Fitting a Minibinder to a Gluconate 2-Dehydrogenase Subunit 3 Family Protein

A surface that mixes oily side chains with charged ones poses a double problem: a binder must cover the nonpolar parts without stranding the polar groups away from water. The target here, a gluconate 2-dehydrogenase subunit 3 family protein from Chloroflexota, offered such a surface across its helices and loops. All structures and changes in binding described below were predicted by computer, and none was measured.

Target sequence: MAQFFSDEQTTLTASILNRIVPSDGDFPAAGDLGVGEFLDGVVAGSAELKRSFTTGLMAVSMAASLQHSATFDALAPDAQDAILRDVESSQQEFFSELVRQTYNGYYMNTRVIETLGLEARPPQPKGFPLEVGNLNLIEQVKARGIKYRQV

Starting binder, 92 residues: DDDDDDDDFDEAAEVLAEELRENFGPHGEPLVKLLKIIRRRSKKRPIPINLKLLATILKPVGYLYLPPEEREKFERIIEDFAEEEEEEEEEE

Co-folded model of the target and the binder:
């Protein structure tokens, strides 16, 4: 459930993220992975980001509408990339933060970590759950149904 | 040639990989693997990956793989690495 993004902004963001980090072999595209929910949480916590993302997402959707009479998600990848390059030039603060947060959210995701071969496990002791310091990652693991031993 | 665009990132990634190996031995190997994968994927994209981004990616993953007693040292290494990048970026 989105904290800040509208339903339209959520769909638009997912389509943008799929161009920022497209699928590559076993690695899913960022938008398909749900990195948009991570971005929504980050943006919801900052008035500056709320403003820049509102303006930046609007610039993307308006470019799609004005140049192609379509929504961004309906465009061919080459047209999507051309719009994103224009927005990168005209909305530099928005685009720089978008890229940074996309990569941050992507490589913290448990599916990506598993694809990297870096399973979430207790360090040396066998069977102990992770309990400390990074509840965000633990919640992602719990959502995937990872089982704790010894419990 | 496009190799020049990748050289500074490759050099920085290798320096960090050496630091992780030196400080954590076998426990650092998953992080070195992550560095290699990020470097490979960044060569497929024109979008730049700077050192601050690399640091923010590695931090939570290292938290998962390192023993609890080594996490504080890891965070200092990563934060020092990110501070160098942050200073250069603001100067630009």
């Amino acid at each position: 459930m989105a904290q800040f993004f509208s339903d339209e902004q959520t769909t638009l963001t997912a389509s943008i993220l799929n161009r920022i980090v497209p699928s590559d072999g076993d690695f899913p595209a960022a938008g398909d992975l749900g990195v948009g929910e991570f971005l929504d949480g980050v943006v919801a916590g900052s008035a500056e980001l709320k403003r820049s993302f509102t303006t930046g997402l609007m610039a993307v959707s308006m470019a799609a509408s004005l140049q192609h009479s379509a929504t961004f998600d309906a465009l061919a990848p080459d047209a999507q990339d051309a719009i994103l390059r224009d927005v990168e030039s005209s909305q530099q603060e928005f685009f720089s933060e978008l890229v940074r947060q996309t990569y941050n959210g992507y490589y913290m995701n448990t599916r990506v970590i598993e694809t990297l071969g870096l399973e979430a496990r207790p360090p040396q002791p066998k069977g102990f759950p992770l309990e400390v310091g990074n509840l965000n990652l633990i919640e992602q693991v719990k959502a995937r149904g990872i089982k704790y031993r010894q419990v | 040639d496009d190799d020049d665009d990748d050289d500074d990132f490759d050099e920085a990634a290798e320096v960090l990989a050496e630091e992780l190996r030196e400080n954590f031995g076998p426990h650092g190997e998953p992080l070195v693997k992550l560095l290699k994968i990020i470097r490979r994927r960044s060569k497929k994209r024109p979008i730049p990956i700077n050192l601050k981004l690399l640091a923010t990616i590695l931090k939570p993953v290292g938290y998962l793989y390192l023993p609890p007693e080594e996490r504080e040292k890891f965070e200092r290494i990563i934060e020092d690495f990110a501070e160098e990048e942050e200073e250069e970026e603001e100067e630009e």

In each round a script made substitutions in the parent, the best binder so far, and the variant was ranked against it. Three-letter names denote target residues unless marked as the binder's.

Round 1 changed arginine 41 to valine in the binder's second helix, and threonine 56 to methionine and tyrosine 65 to methionine in its third. The starting design had no reliable placement on the target, so their contacts were unknown. The variant ranked lower. It too lacked a convincing pose, leaving the result unexplained.

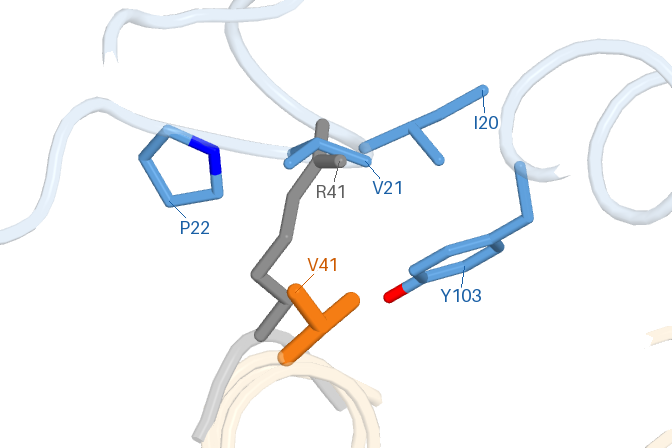
Arginine 41 to valine near Ile20, Val21, Pro22 and Tyr103, with the old binder laid onto the new pose, the old side chain gray, the new one orange and target residues blue. Each close-up shows one of several predicted models, with close polar atoms joined by dashes; only those that persist from model to model count as bonds in the text.

Round 2 changed only threonine 56 to glutamine, again from the unplaced start. This design ranked higher and became the parent. It now had a credible pose, with the glutamine against Arg100. A longer polar side chain plausibly suited arginine, lying along its carbon stem while tolerating its charged tip.

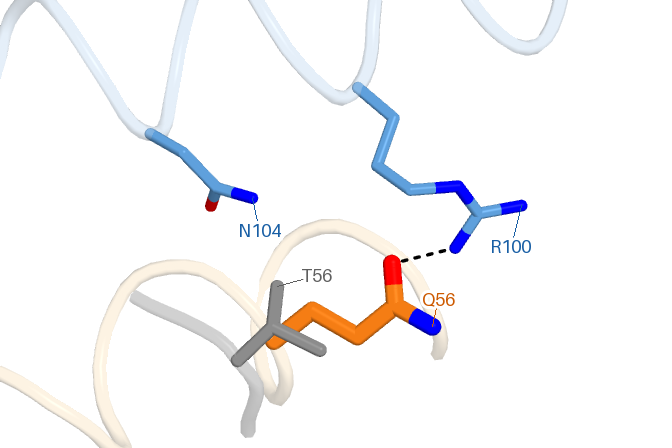
Threonine 56 to glutamine, with Arg100 and Asn104.

Round 3 combined arginine 41 to tryptophan with tyrosine 63 to leucine. The arginine had rested on Asp24, Phe27 and Tyr106 and hydrogen-bonded to Tyr106, Tyr107 and the Pro22 backbone; the tyrosine had no lasting contact. The pair ranked lower, and the pose became uncertain. The arginine was the likelier loss, since tryptophan cannot supply so many hydrogen bonds.

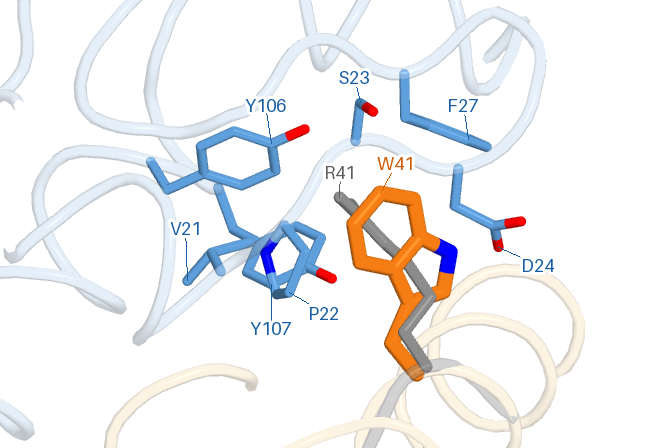
Arginine 41 to tryptophan laid onto the earlier pose, with Pro22, Asp24, Phe27, Tyr106 and Tyr107.

Round 4 changed isoleucine 47 to valine in the loop between the second and third helices, proline 60 to valine, and tyrosine 65 to phenylalanine. The isoleucine had touched Leu84 and Phe95, the proline Met108, and the tyrosine Leu118. The ranking was essentially unchanged, and the parent stayed. In a shifted pose, valine 47 met Glu88 and Phe95 and valine 60 added Asn104, while the phenylalanine only grazed the target. Gains and losses may have cancelled.

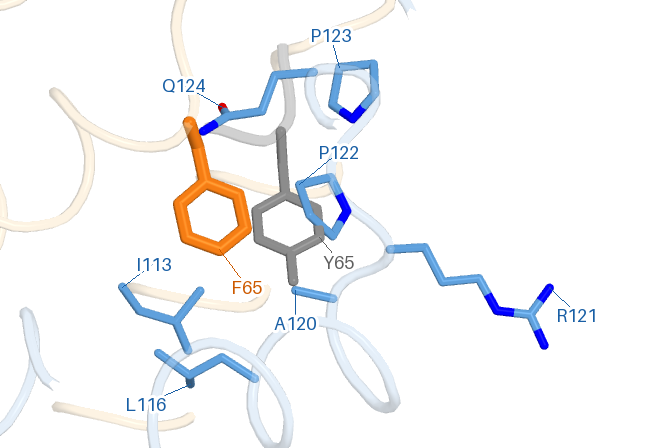
Tyrosine 65 to phenylalanine, with Leu116, Ala120 and Gln124.

Round 5 paired proline 60 to leucine, at the Met108 contact, with glutamate 75 to glutamine, which lay off the interface in the fourth helix. The variant ranked higher, and both were carried forward. The leucine reached Tyr107 as well as Met108, and the binder's second helix moved against Glu119 and Ala120. Leucine offers more nonpolar surface than proline and suits a helix better, although removing the charge at 75 could also have contributed.

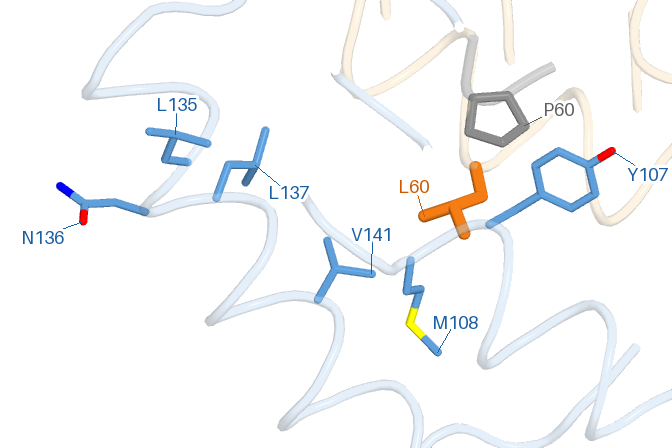
Proline 60 to leucine, with Tyr107 and Met108.

Round 6 introduced isoleucine 37 to alanine, isoleucine 57 to valine and tyrosine 63 to leucine. Position 37 had touched Phe27, Leu116, Glu119 and Ala120; position 57, Tyr103 and Tyr107; and position 63, Leu137. Ranking higher, this design became the parent. The alanine made only slight contact and the leucine none that persisted, while the valine lay against Arg100 and Tyr103. The binder's Leu34 and Ile38 settled on Tyr107 and Tyr103, respectively. Smaller side chains may have let the helices seat better, but no single substitution could be credited.

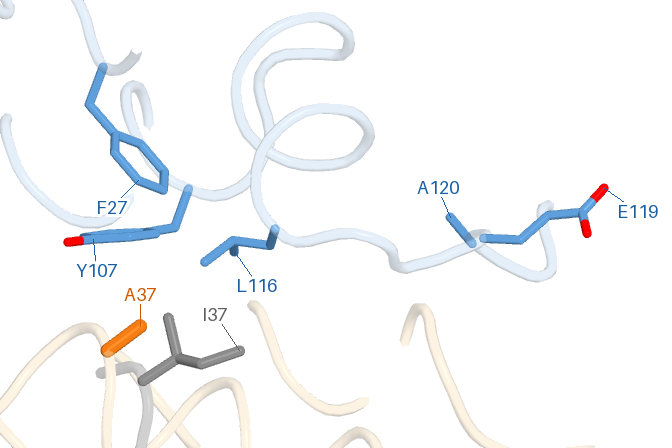
Isoleucine 37 to alanine, with Phe27, Tyr107, Leu116, Glu119 and Ala120.

Round 7 changed proline 30 to leucine and leucine 53 to proline. The proline had brushed Leu118, and the leucine had covered Val99 and Arg100. The result ranked far lower, with no dependable pose. A proline at 53 probably both removed nonpolar contact and disturbed the third helix, since it lacks a backbone hydrogen to donate.

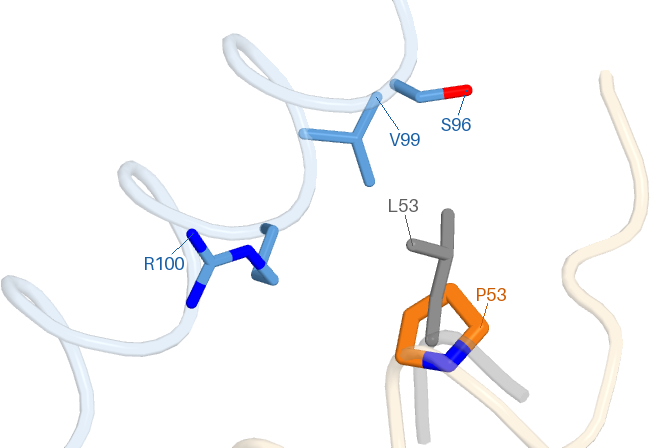
Leucine 53 to proline laid onto the earlier pose, with Ser96, Val99 and Arg100.

Round 8 changed leucine 64 to methionine and arginine 71 to lysine, where the old residues had pressed on Met108 and grazed Arg121, respectively. These substitutions ranked far lower. Neither new residue held a contact, and the pose moved, breaking the salt bridge between the binder's Arg41 and Asp24. Flexible methionine may have held its place less well than branched leucine.

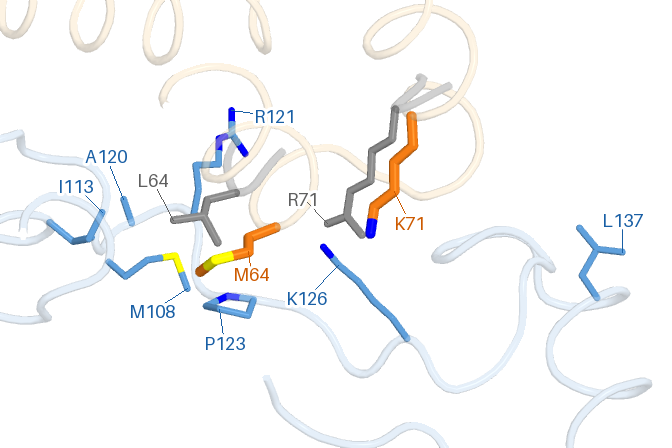
Leucine 64 to methionine and arginine 71 to lysine, with Met108 and Arg121.

Round 9 changed arginine 45 to phenylalanine and isoleucine 47 to valine, both in the loop. The arginine had lain on Tyr103, and the isoleucine on Leu84 and Phe95. This variant ranked far higher and replaced the parent. The phenylalanine covered Val21 and Pro22, and the valine met Ile20 and Phe95. As the pose adjusted, the binder's Ser42 reached Tyr103, its Pro46 reached Arg19, and its Arg41 hydrogen-bonded to Tyr107. An aromatic ring on a nonpolar patch was the likely advantage, as the valine had brought no net gain in round 4, though in different company.

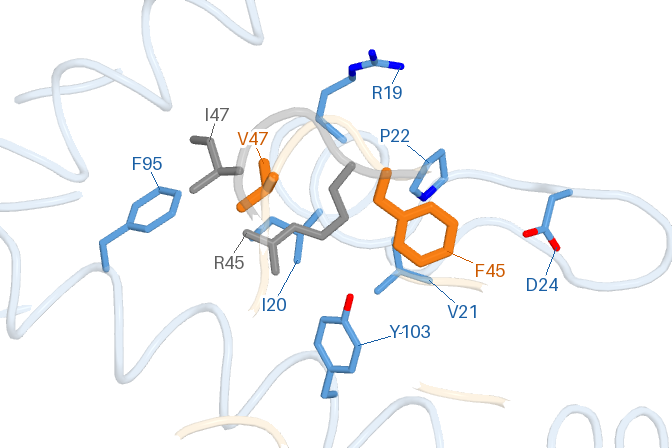
Arginine 45 to phenylalanine and isoleucine 47 to valine, with Ile20, Val21, Pro22, Phe95 and Tyr103.

Round 10 changed proline 46 to leucine, replacing a ring that touched Arg19, Pro22 and Asp81. The design ranked lower. The leucine contacted Ile20, Asp81, Leu84 and Arg85 and made backbone hydrogen bonds, but the binder's Leu34 and Ile38 lost their packing against Tyr107 and Tyr103. Proline's rigidity may have held the loop in a shape that served the whole interface.

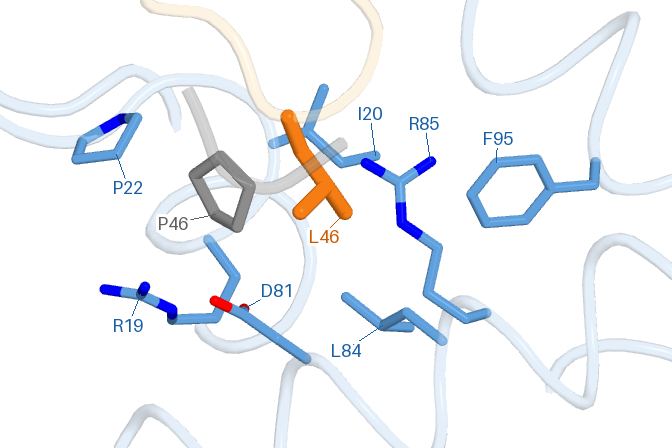
Proline 46 to leucine, with Arg19, Ile20, Pro22, Asp81, Leu84 and Arg85.

Round 11 changed phenylalanine 45 to isoleucine, leucine 64 to glutamine and tyrosine 65 to phenylalanine. Position 45 had covered Val21 and Pro22; position 64 had touched Met108 and Ala120, with a backbone hydrogen bond to Arg121; and position 65 had spanned Leu118, Glu119 and Ala120. Together they ranked far lower. The isoleucine left Val21, the glutamine left Met108 and bonded to the Tyr107 backbone, and the phenylalanine lay on Ile113 and Leu118. Disturbing two separate nonpolar patches probably outweighed the new contacts.

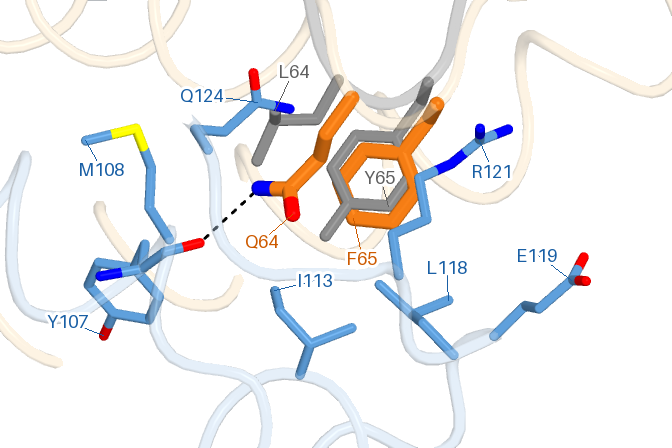
Leucine 64 to glutamine and tyrosine 65 to phenylalanine, with Tyr107, Met108, Ile113, Leu118 and Arg121.

Round 12 changed lysine 59 to tyrosine and isoleucine 77 to leucine, neither of which had steadily touched the target. The variant ranked lower. The tyrosine hydrogen-bonded to Arg144, but the binder shifted and lost packing against Val99, Arg100 and Ala120. A peripheral bond apparently did not repay those losses.

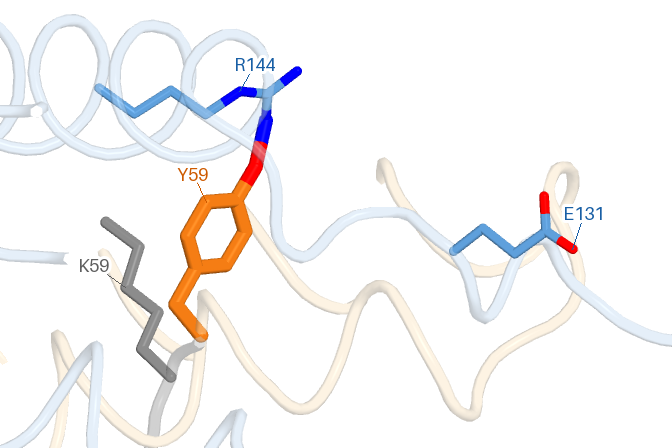
Lysine 59 to tyrosine, with Glu131 and Arg144.

Round 13 joined phenylalanine 45 to isoleucine, at the Val21 and Pro22 patch, with glutamate 72 to tyrosine, off the interface. The combination ranked far lower. The isoleucine only skimmed Arg19 and Pro22, and the tyrosine found no partner. As in round 11, a branched side chain seemed a poor replacement for the flat ring.

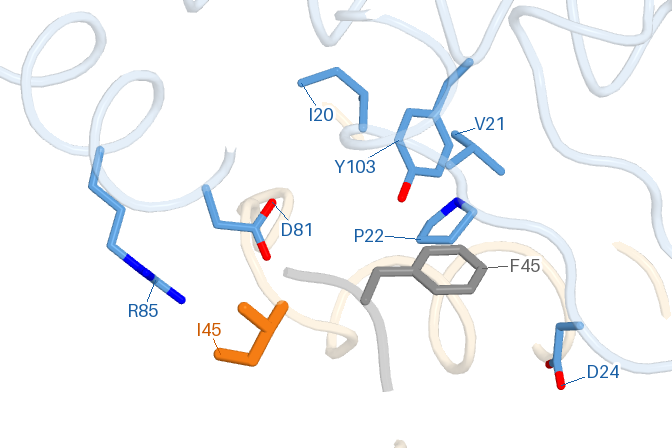
Phenylalanine 45 to isoleucine, with Ile20, Val21, Pro22 and Tyr103.

Round 14 changed leucine 34 to asparagine and arginine 41 to glutamine. The leucine had rested on Tyr107; the arginine had formed a salt bridge with Asp24, touched Phe27 and hydrogen-bonded to Tyr106 and Tyr107. This design ranked far lower. The glutamine kept both tyrosine bonds but lost the salt bridge, and the asparagine hardly touched Tyr107. The missing charge, the missing nonpolar contact or both could have been responsible.

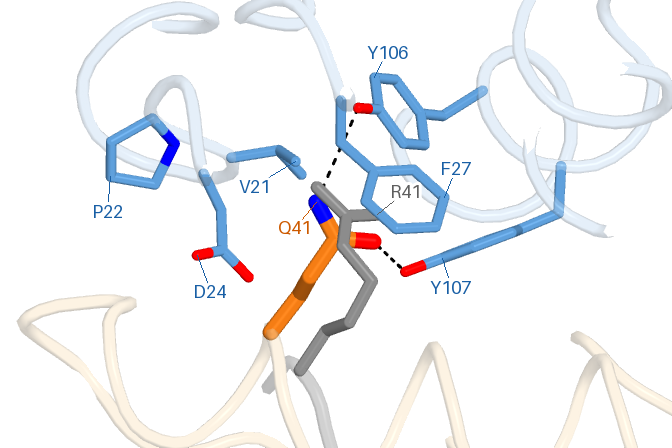
Arginine 41 to glutamine, with Asp24, Phe27, Tyr106 and Tyr107.

Round 15 changed serine 42 to phenylalanine, leucine 53 to glutamine and glutamine 75 to lysine. The serine had sat against Tyr103 and the leucine against Ser96, Val99 and Arg100, while position 75 had no regular partner. The variant ranked far lower and could not be placed reliably. Crowding at 42 and added polarity at 53 were both plausible causes.

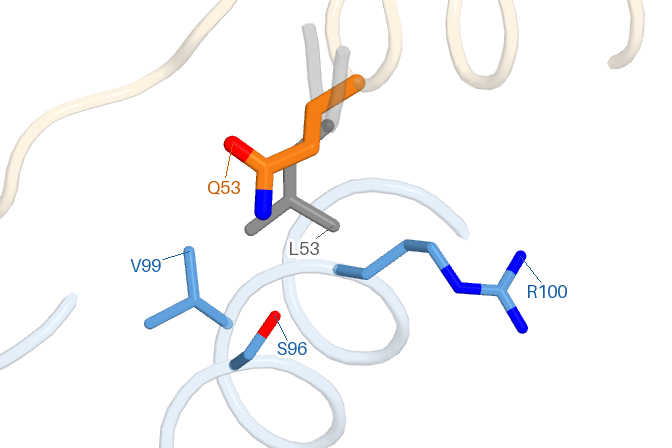
Leucine 53 to glutamine, with Ser96, Val99 and Arg100.

Round 16 changed phenylalanine 45 to glycine alone, removing the ring from Val21 and Pro22. It ranked far lower. The glycine scarcely touched Arg19 and Pro22, and the binder's Ser42 and Ile49 left Tyr103 and Val99, respectively. This isolated the importance of position 45, where glycine probably both uncovered the patch and loosened the loop.

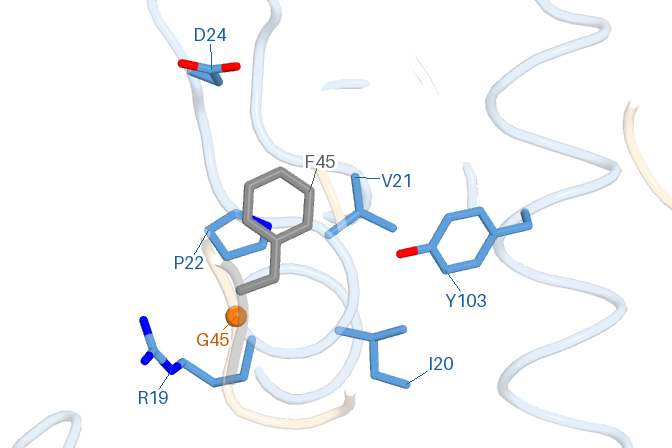
Phenylalanine 45 to glycine, with Arg19, Val21, Pro22 and Tyr103.

Round 17 changed arginine 41 to tryptophan, proline 46 to arginine and tyrosine 65 to aspartate. The arginine had linked Asp24, Phe27, Tyr106 and Tyr107; the proline had touched Arg19, Pro22 and Asp81; and the tyrosine had spanned Leu118 to Ala120. The design ranked far lower, without a trustworthy pose. Besides losing the salt bridge, it may have put like charges beside Arg19 and Glu119.

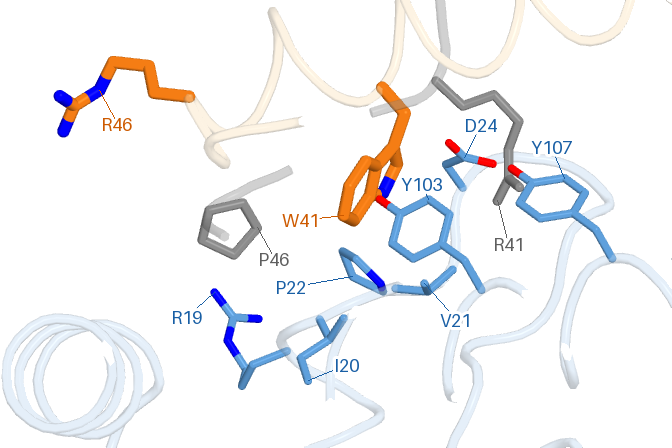
Arginine 41 to tryptophan and proline 46 to arginine laid onto the earlier pose, with Arg19, Pro22, Asp24 and Tyr107.

The best design overall came from round 9 and carried the substitutions of rounds 2, 5, 6 and 9. It ranked far higher than the start and had a confidently predicted interface.

Final binder: DDDDDDDDFDEAAEVLAEELRENFGPHGEPLVKLLKAIRRRSKKFPVPINLKLLAQVLKLVGLLYLPPEEREKFQRIIEDFAEEEEEEEEEE

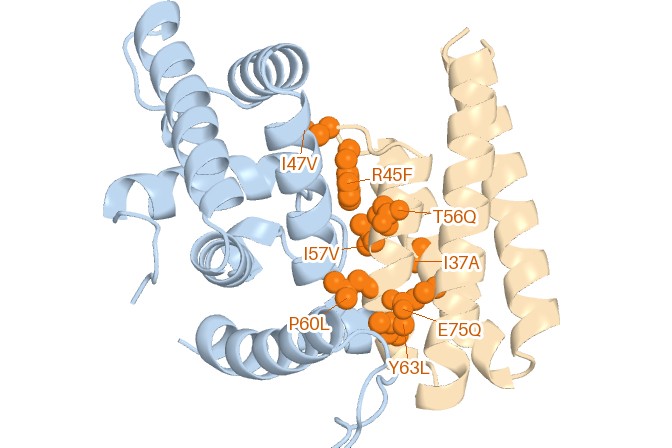
The final complex, with the target pale blue, the binder pale orange and side chains that differ from the start as orange spheres.

The predictions favored a binder that surrounded Tyr103, Tyr107 and Met108 with aliphatic side chains, at positions 34, 38, 49, 57, 60, 61 and 64, with a small serine at 42. They favored leucine 53 over Val99, glutamine 56 along Arg100, tyrosine 65 across Leu118 to Ala120, and arginine 41 to pair with Asp24 and hydrogen-bond to Tyr106 and Tyr107. In the loop, they favored an aromatic ring at 45 over Val21 and Pro22, a rigid proline at 46, and a compact nonpolar residue at 47 against Ile20 and Phe95.

The predictions disfavored losing the ring at 45 or the proline at 46, each tested alone. On the weaker evidence of combined substitutions, they also disfavored uncharged residues at 41, polar ones at 34, 53 or 64, proline at 53, bulk at 42, and peripheral contacts gained at the expense of central packing.